A tryptophan on one helix of a bacterial secretion activator protein sits amid the site explored here, with aromatic side chains around it and charged residues farther out. The binder is a 119-residue nanobody.

Target: MNFEQAIEHVLSSEGGFTMDADDPGNWTGGKKGKGILHGTKFGISAASYPGLNIKNLSRPEAIQIYKRDFWDKYKVDTLPSQIRLHFFDVCVNSGISRAVKILQRSLGVTADGDFGPVTVKNLSKANVWKYARERSDFYINHVKLYPVKQKYLAGWIGRVLDVTENSF

Starting nanobody: ELQLVESGGGLVQAGGSLTVSCAASGFNRYAYLAGWSRQAPGKERELVAAIFWGGTTEYADTVKGRFTISRDNAKNTLYLQMNSLKPEDTAMYYCAKSTLRIDGSFSYWGQGTQVTVSG

Modelled complex:
Amino acid sequence: MNFEQAIEHVLSSEGGFTMDADDPGNWTGGKKGKGILHGTKFGISAASYPGLNIKNLSRPEAIQIYKRDFWDKYKVDTLPSQIRLHFFDVCVNSGISRAVKILQRSLGVTADGDFGPVTVKNLSKANVWKYARERSDFYINHVKLYPVKQKYLAGWIGRVLDVTENSF
Amino acid sequence: ELQLVESGGGLVQAGGSLTVSCAASGFNRYAYLAGWSRQAPGKERELVAAIFWGGTTEYADTVKGRFTISRDNAKNTLYLQMNSLKPEDTAMYYCAKSTLRIDGSFSYWGQGTQVTVSG
Repeated sequence: MNFEQAIEHVLSSEGGFTMDADDPGNWTGGKKGKGILHGTKFGISAASYPGLNIKNLSRPEAIQIYKRDFWDKYKVDTLPSQIRLHFFDVCVNSGISRAVKILQRSLGVTADGDFGPVTVKNLSKANVWKYARERSDFYINHVKLYPVKQKYLAGWIGRVLDVTENSF
Repeated sequence: ELQLVESGGGLVQAGGSLTVSCAASGFNRYAYLAGWSRQAPGKERELVAAIFWGGTTEYADTVKGRFTISRDNAKNTLYLQMNSLKPEDTAMYYCAKSTLRIDGSFSYWGQGTQVTVSG
């Protein structure tokens, strides 16, 4: 699994430009009504990139953002190949701290969100099915904390299955 | 890449019926078409109908009993059957998919299809 394969999978579920005012991600302040409604394009959100011209973002520019700010920044190429797509997808959809915690739980080490020496030492235990299980558990527990998000759970679990299928 | 294409809009007399549809191209089996929104000139978009994974539906009070949302998974197509149309139903109609992002609640929107109710 290399970046070119992974980015195509991540972008396959992302579309063009959206300006939905009810999505907190479309606001530069990260909350409905906070900052400016700049939208999301190719999965690149105003909340994450408040100074970026989202409307005019090209697909190649979006790919460069994903490579620089996720794949290279979090050294996804150093991970066991079978978990790279899951890890990258969680970084994009839920953030780096969650991606690391899910990895750590799947390795049986303390899930502190810090990719440190204990995590590195245990990477040989990496298993795509253990990662998928822990990612699913994260979504299930997230809905327990935020019941209004129950309507997304089936889609989130479907994504876990899709990513798992494409990790081989 | 996933694209949503709405169609079936048009001009209809008050009291008439119309079906709009939304087809997904580039659709993978886990991108769930989830609902219909509409936007009248000068107004905010409003969600008018939603369909959940298990087939349960929800409707805005303004359309309840008149509109029916349905989904054909074999064709990757979402439908909105609109009956007893009123001039107030005049709007651009947009379909949406469920979000994959943990901190967003959203929906990818297509270009929309115009429904105009006269009389």

Every structure and verdict here is a computed view of the interface, with nothing measured in a lab. Numbering runs sequentially along each chain, without an antibody scheme.

At the start, the nanobody's CDR3 loop lies against that tryptophan, W156, while CDR2 meets target K151 and A154, and CDR1 reaches target E165. Each mutant is compared with its parent, the best design so far.

## Histidine at 102

How does I102->H alter the interaction?

Prediction: It weakens it. In CDR3, I102 nestles against target F138, Y139, H142 and W156. With histidine, the complex has no reliable pose, perhaps because a polar ring suits this aromatic pocket poorly.

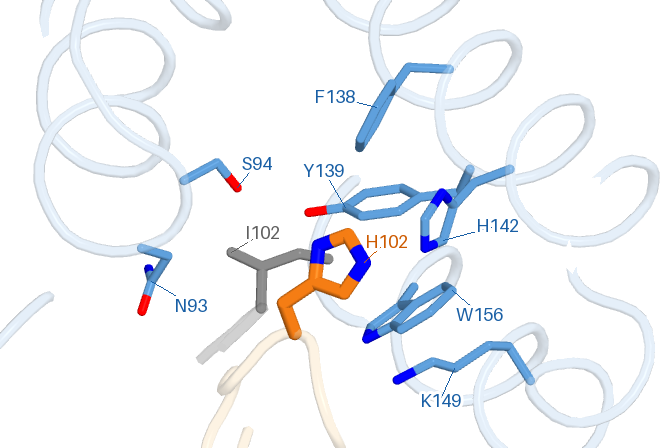
I102->H near target F138, Y139, H142 and W156, with the old side chain gray, the new one orange and target residues blue. The close-ups each come from a single predicted structure, whose polar contacts are dashed; the discussion ignores those that don't recur across predictions.

## Threonine at 102

True or false: I102->T binds about as well as the parent?

Prediction: False, it binds worse. Threonine branches like isoleucine but is shorter and polar, so it probably fills the pocket less well. Its placement is too uncertain to tell.

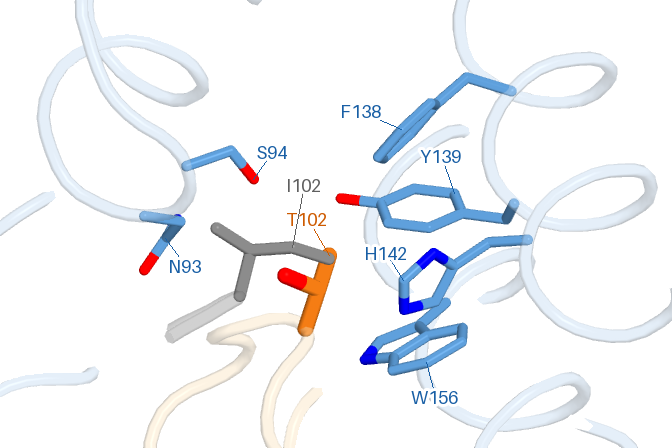
I102->T beside target F138, Y139, H142 and W156.

## Positions 99 and 101

Is T99->F/R101->T better, worse or equivalent?

Prediction: A worse binder. In the parent's CDR3, T99 rests on target Y152, while R101 only grazes the target. The mutant adds bulk, removes a charge and yields no dependable pose, so neither edit can be singled out.

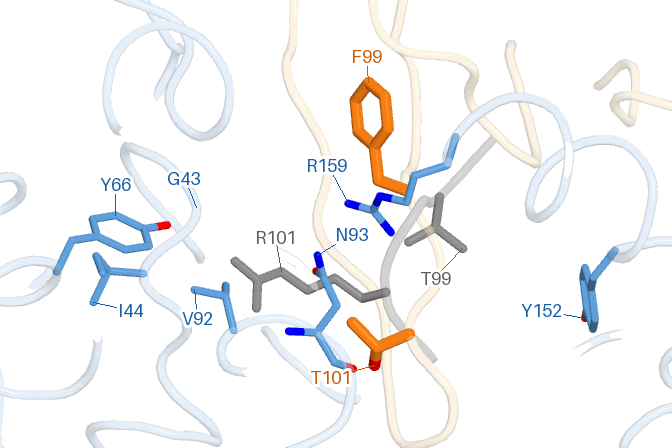
T99->F/R101->T with target V92, N93, Y152 and R159.

## Tyrosine at 100

Is L100->Y a stronger binder?

Prediction: No, weaker. CDR3's L100 leans on target R159 and hydrogen-bonds to W156 through its backbone. Tyrosine's hydroxyl-tipped ring may be hard to accommodate, though there is no trustworthy pose to show it.

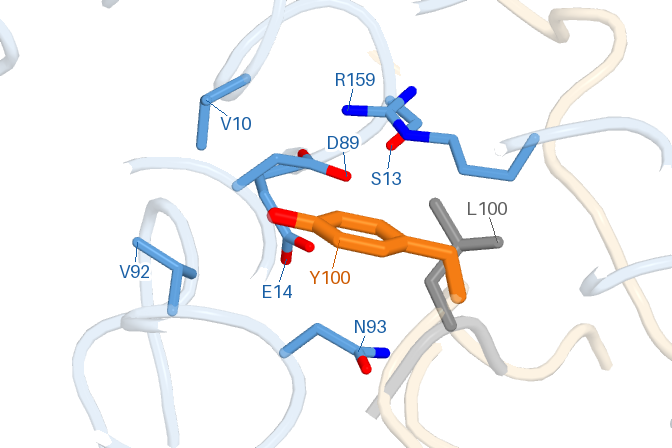
L100->Y among target S13, E14, N93 and R159.

## Lysine at 100

What does L100->K do to the interaction?

Prediction: It diminishes it. The mutant finds no convincing placement. Replacing leucine with a positive charge beside target R159 plausibly turns packing into repulsion. The starting design is still the parent.

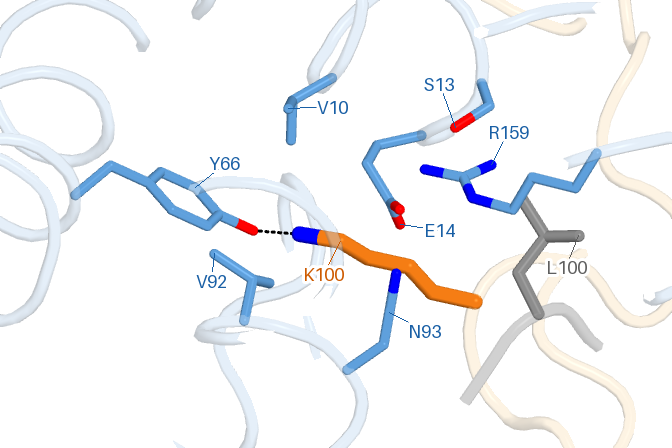
L100->K near target E14, V92, N93 and R159.

## Positions 52 and 53

F52->Y/W53->A and the parent bind about equally: true or false?

Prediction: False, the mutant binds better. In CDR2, Y52 keeps phenylalanine's packing against target K151, adds a hydrogen bond to it and also reaches Y152. A53 only brushes target A154, where tryptophan used to rest. Elsewhere, binder R101 gains a salt bridge to target E14.

The added hydroxyl may help, or shedding a bulky ring may let the loop settle; the two are not tested separately. Both edits carry forward.

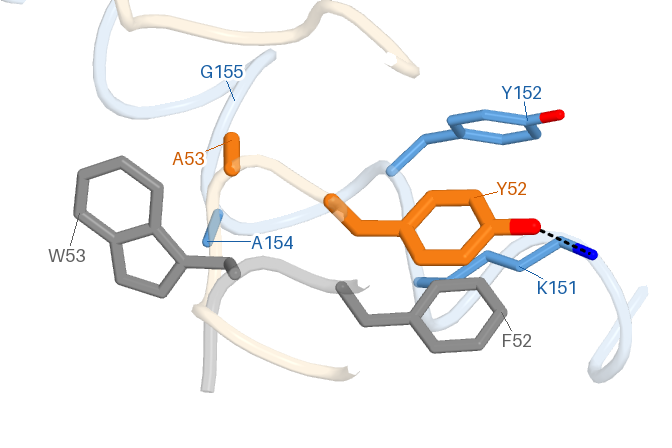
F52->Y/W53->A against target K151, Y152, A154 and G155.

## Aspartate at 33

Does L33->D make a better, worse or equivalent binder?

Prediction: A far better one. CDR1's L33 has no lasting target contact, and D33 only skims target K151, Y152 and G155. Yet the nanobody shifts: its E58 meets target K151, its S107 meets target G16, and its R29 regains a salt bridge to target E165. Binder Y52 loses its hydrogen bond.

A negative charge near target K151 may favor this seating, though such light contact does not fully explain so large a gain. This mutant becomes the parent.

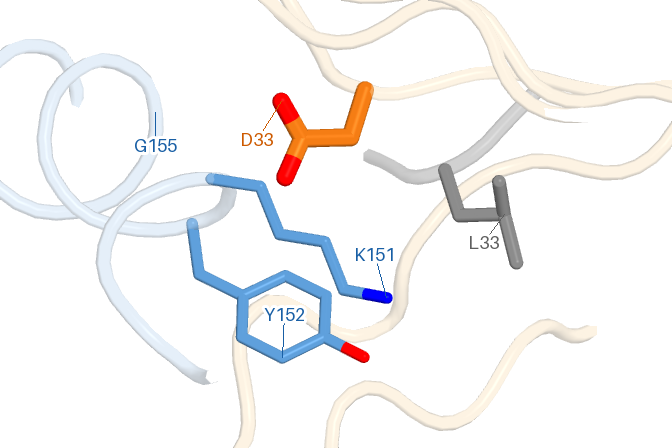
L33->D beside target K151, Y152 and G155.

## Positions 28 and 54

Does N28->H/G54->Q bind more strongly?

Prediction: No, about as well. Position 28 in CDR1 makes no steady contact with either side chain. In CDR2, G54 grazes target A154, and glutamine extends that light touch to Q150 and K151. Both positions seem peripheral, and the parent stays.

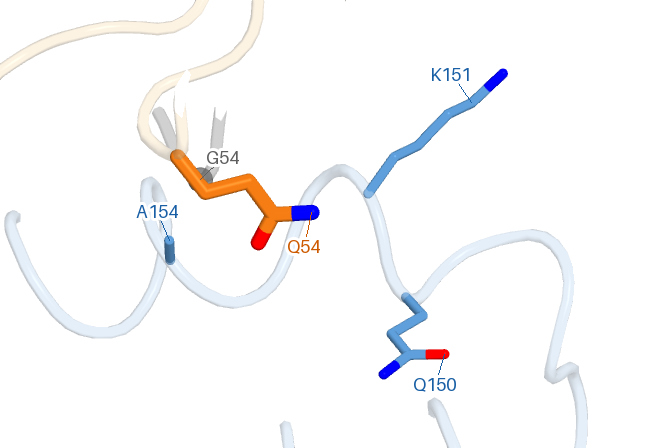
G54->Q near target Q150, K151 and A154.

## Arginine at 107

How does S107->R change the interaction?

Prediction: The interaction weakens. CDR3's small S107 sits against target G16. Arginine reaches target T18 and T40 and forms a salt bridge with D23, but the nanobody moves. Binder R101 trades target E14 for D23, and binder Y108 loses its backbone hydrogen bond to target F17. The new contacts apparently fail to repay the rearrangement.

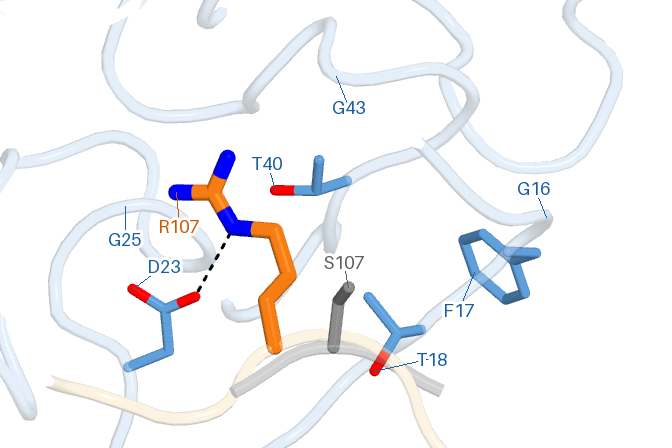
S107->R with target G16, T18, D23 and T40.

## Tyrosine at 29

True or false: R29->Y leaves binding about the same?

Prediction: False, binding is worse. CDR1's R29 forms a salt bridge with target E165, whereas tyrosine finds no steady partner. Losing that charge pair is the likely cost.

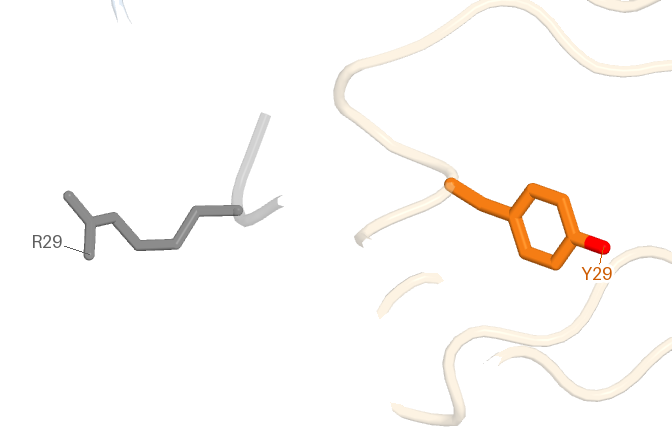
R29->Y with the old binder laid onto the new pose, and no target residue close enough to draw.

## Positions 100 and 106

Where does L100->N/F106->T land: better, worse or equivalent?

Prediction: It binds far worse. L100 packs against target G155, W156 and R159. Asparagine keeps the backbone hydrogen bond but packs against target Y152 instead. Farther along CDR3, F106 hardly meets target T18, while threonine hydrogen-bonds to target D23, and the pose shifts. Lost hydrophobic packing at 100 is a plausible cause, but either edit could contribute.

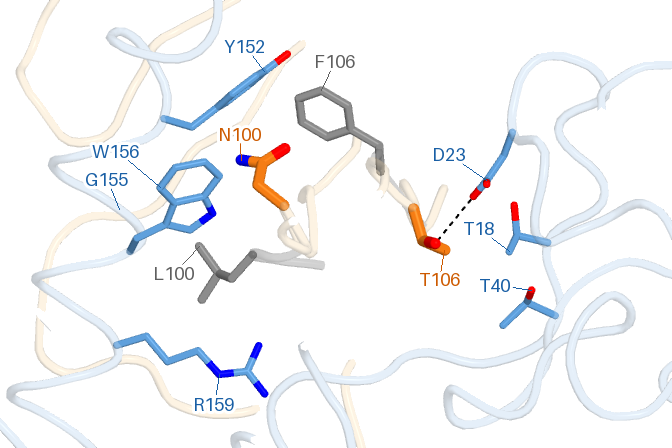
L100->N/F106->T with target T18, D23, Y152, W156 and R159.

## Positions 99 and 107

Is T99->N/S107->R a stronger binder?

Prediction: No, it is weaker. In this parent, T99 makes a backbone hydrogen bond to target N93, which asparagine scarcely reaches. R107 again pairs with target D23, and binder Y108 again loses its bond to target F17. Adding N99 does not rescue the arginine.

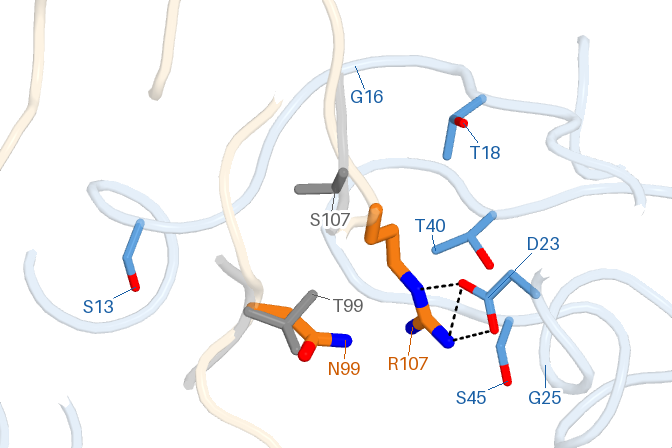
T99->N/S107->R near target S13, G16, T18, D23 and T40.

## Leucine at 102

What effect does I102->L have on the interaction?

Prediction: It is essentially unaltered. Leucine keeps the packing against target F138, H142 and W156 and the backbone bond to K149, and also touches Y139. Together with histidine and threonine, tried on an earlier parent, this suggests the pocket prefers a nonpolar side chain of about this size. The parent keeps I102.

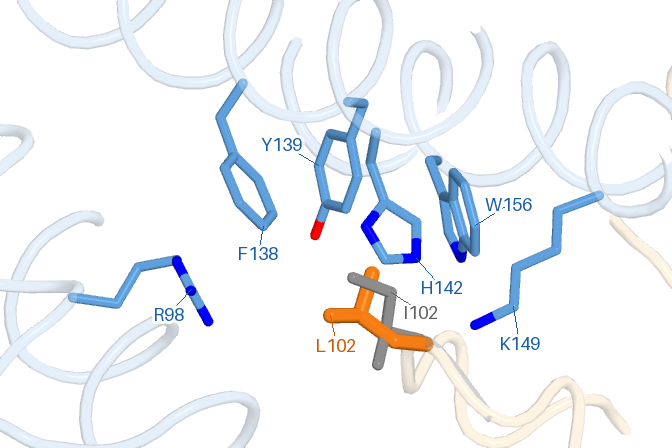
I102->L among target F138, Y139, H142, K149 and W156.

## Phenylalanine at 100

L100->F binds about as well as the parent: true or false?

Prediction: True. Phenylalanine still covers target G155 and R159, giving up W156 and picking up S13. Binder Y30 gains a hydrogen bond to target E165, while some contacts around target G16 and F17 lapse. Tyrosine's poorer showing might reflect its hydroxyl, although it had a different parent. L100 stays.

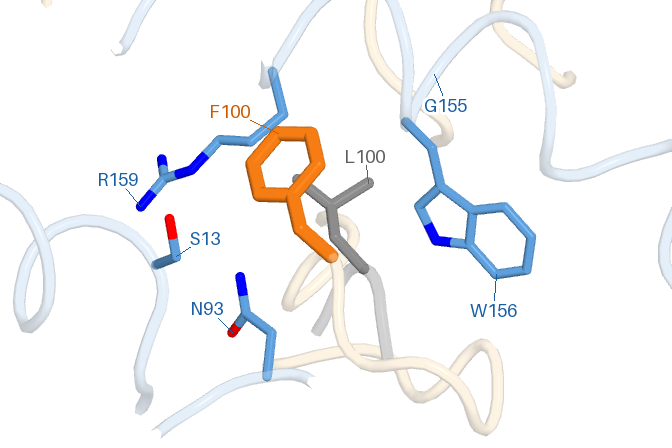
L100->F beside target S13, G155, W156 and R159.

## Asparagine at 99

Is T99->N alone better, worse or equivalent?

Prediction: A worse binder. The backbone hydrogen bond to target N93 disappears, as do binder R101's salt bridge to target E14 and binder Y108's bond to target F17. Threonine's branched side chain may help hold CDR3 in shape.

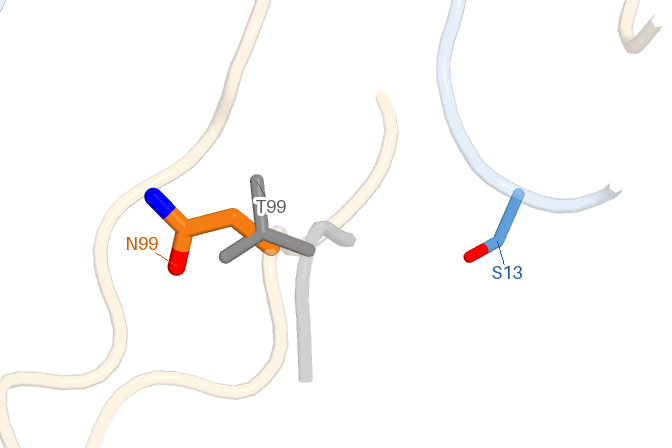
T99->N near target S13.

## What the target wants

The best design is L33->D/F52->Y/W53->A, predicted to bind far better than the start, with a confidently modelled interface.

Final nanobody: ELQLVESGGGLVQAGGSLTVSCAASGFNRYAYDAGWSRQAPGKERELVAAIYAGGTTEYADTVKGRFTISRDNAKNTLYLQMNSLKPEDTAMYYCAKSTLRIDGSFSYWGQGTQVTVSG

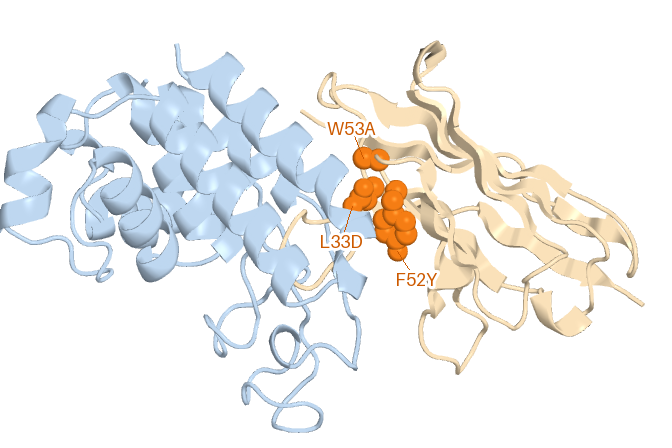
The final complex, with the target pale blue, the binder pale orange and the side chains from L33->D/F52->Y/W53->A as orange spheres.

The predictions favor a hydrophobic center in CDR3: isoleucine or leucine at 102 against target F138, H142 and W156, and leucine or phenylalanine at 100 against target G155 and R159. Around it, they favor threonine at 99, a small serine at 107 over target G16, and arginine at 29 facing target E165. Binder R101, Y108 and W109 hold the target's stretch from S12 to T18, though none is edited alone.

Near target K151, the preferred combination is aspartate at 33, tyrosine at 52 and alanine at 53, with only aspartate's benefit isolated. The predictions argue against polar or charged side chains at 100 and 102, asparagine at 99, giving up the charge pair at 29, and arginine at 107, even though it brings a salt bridge of its own.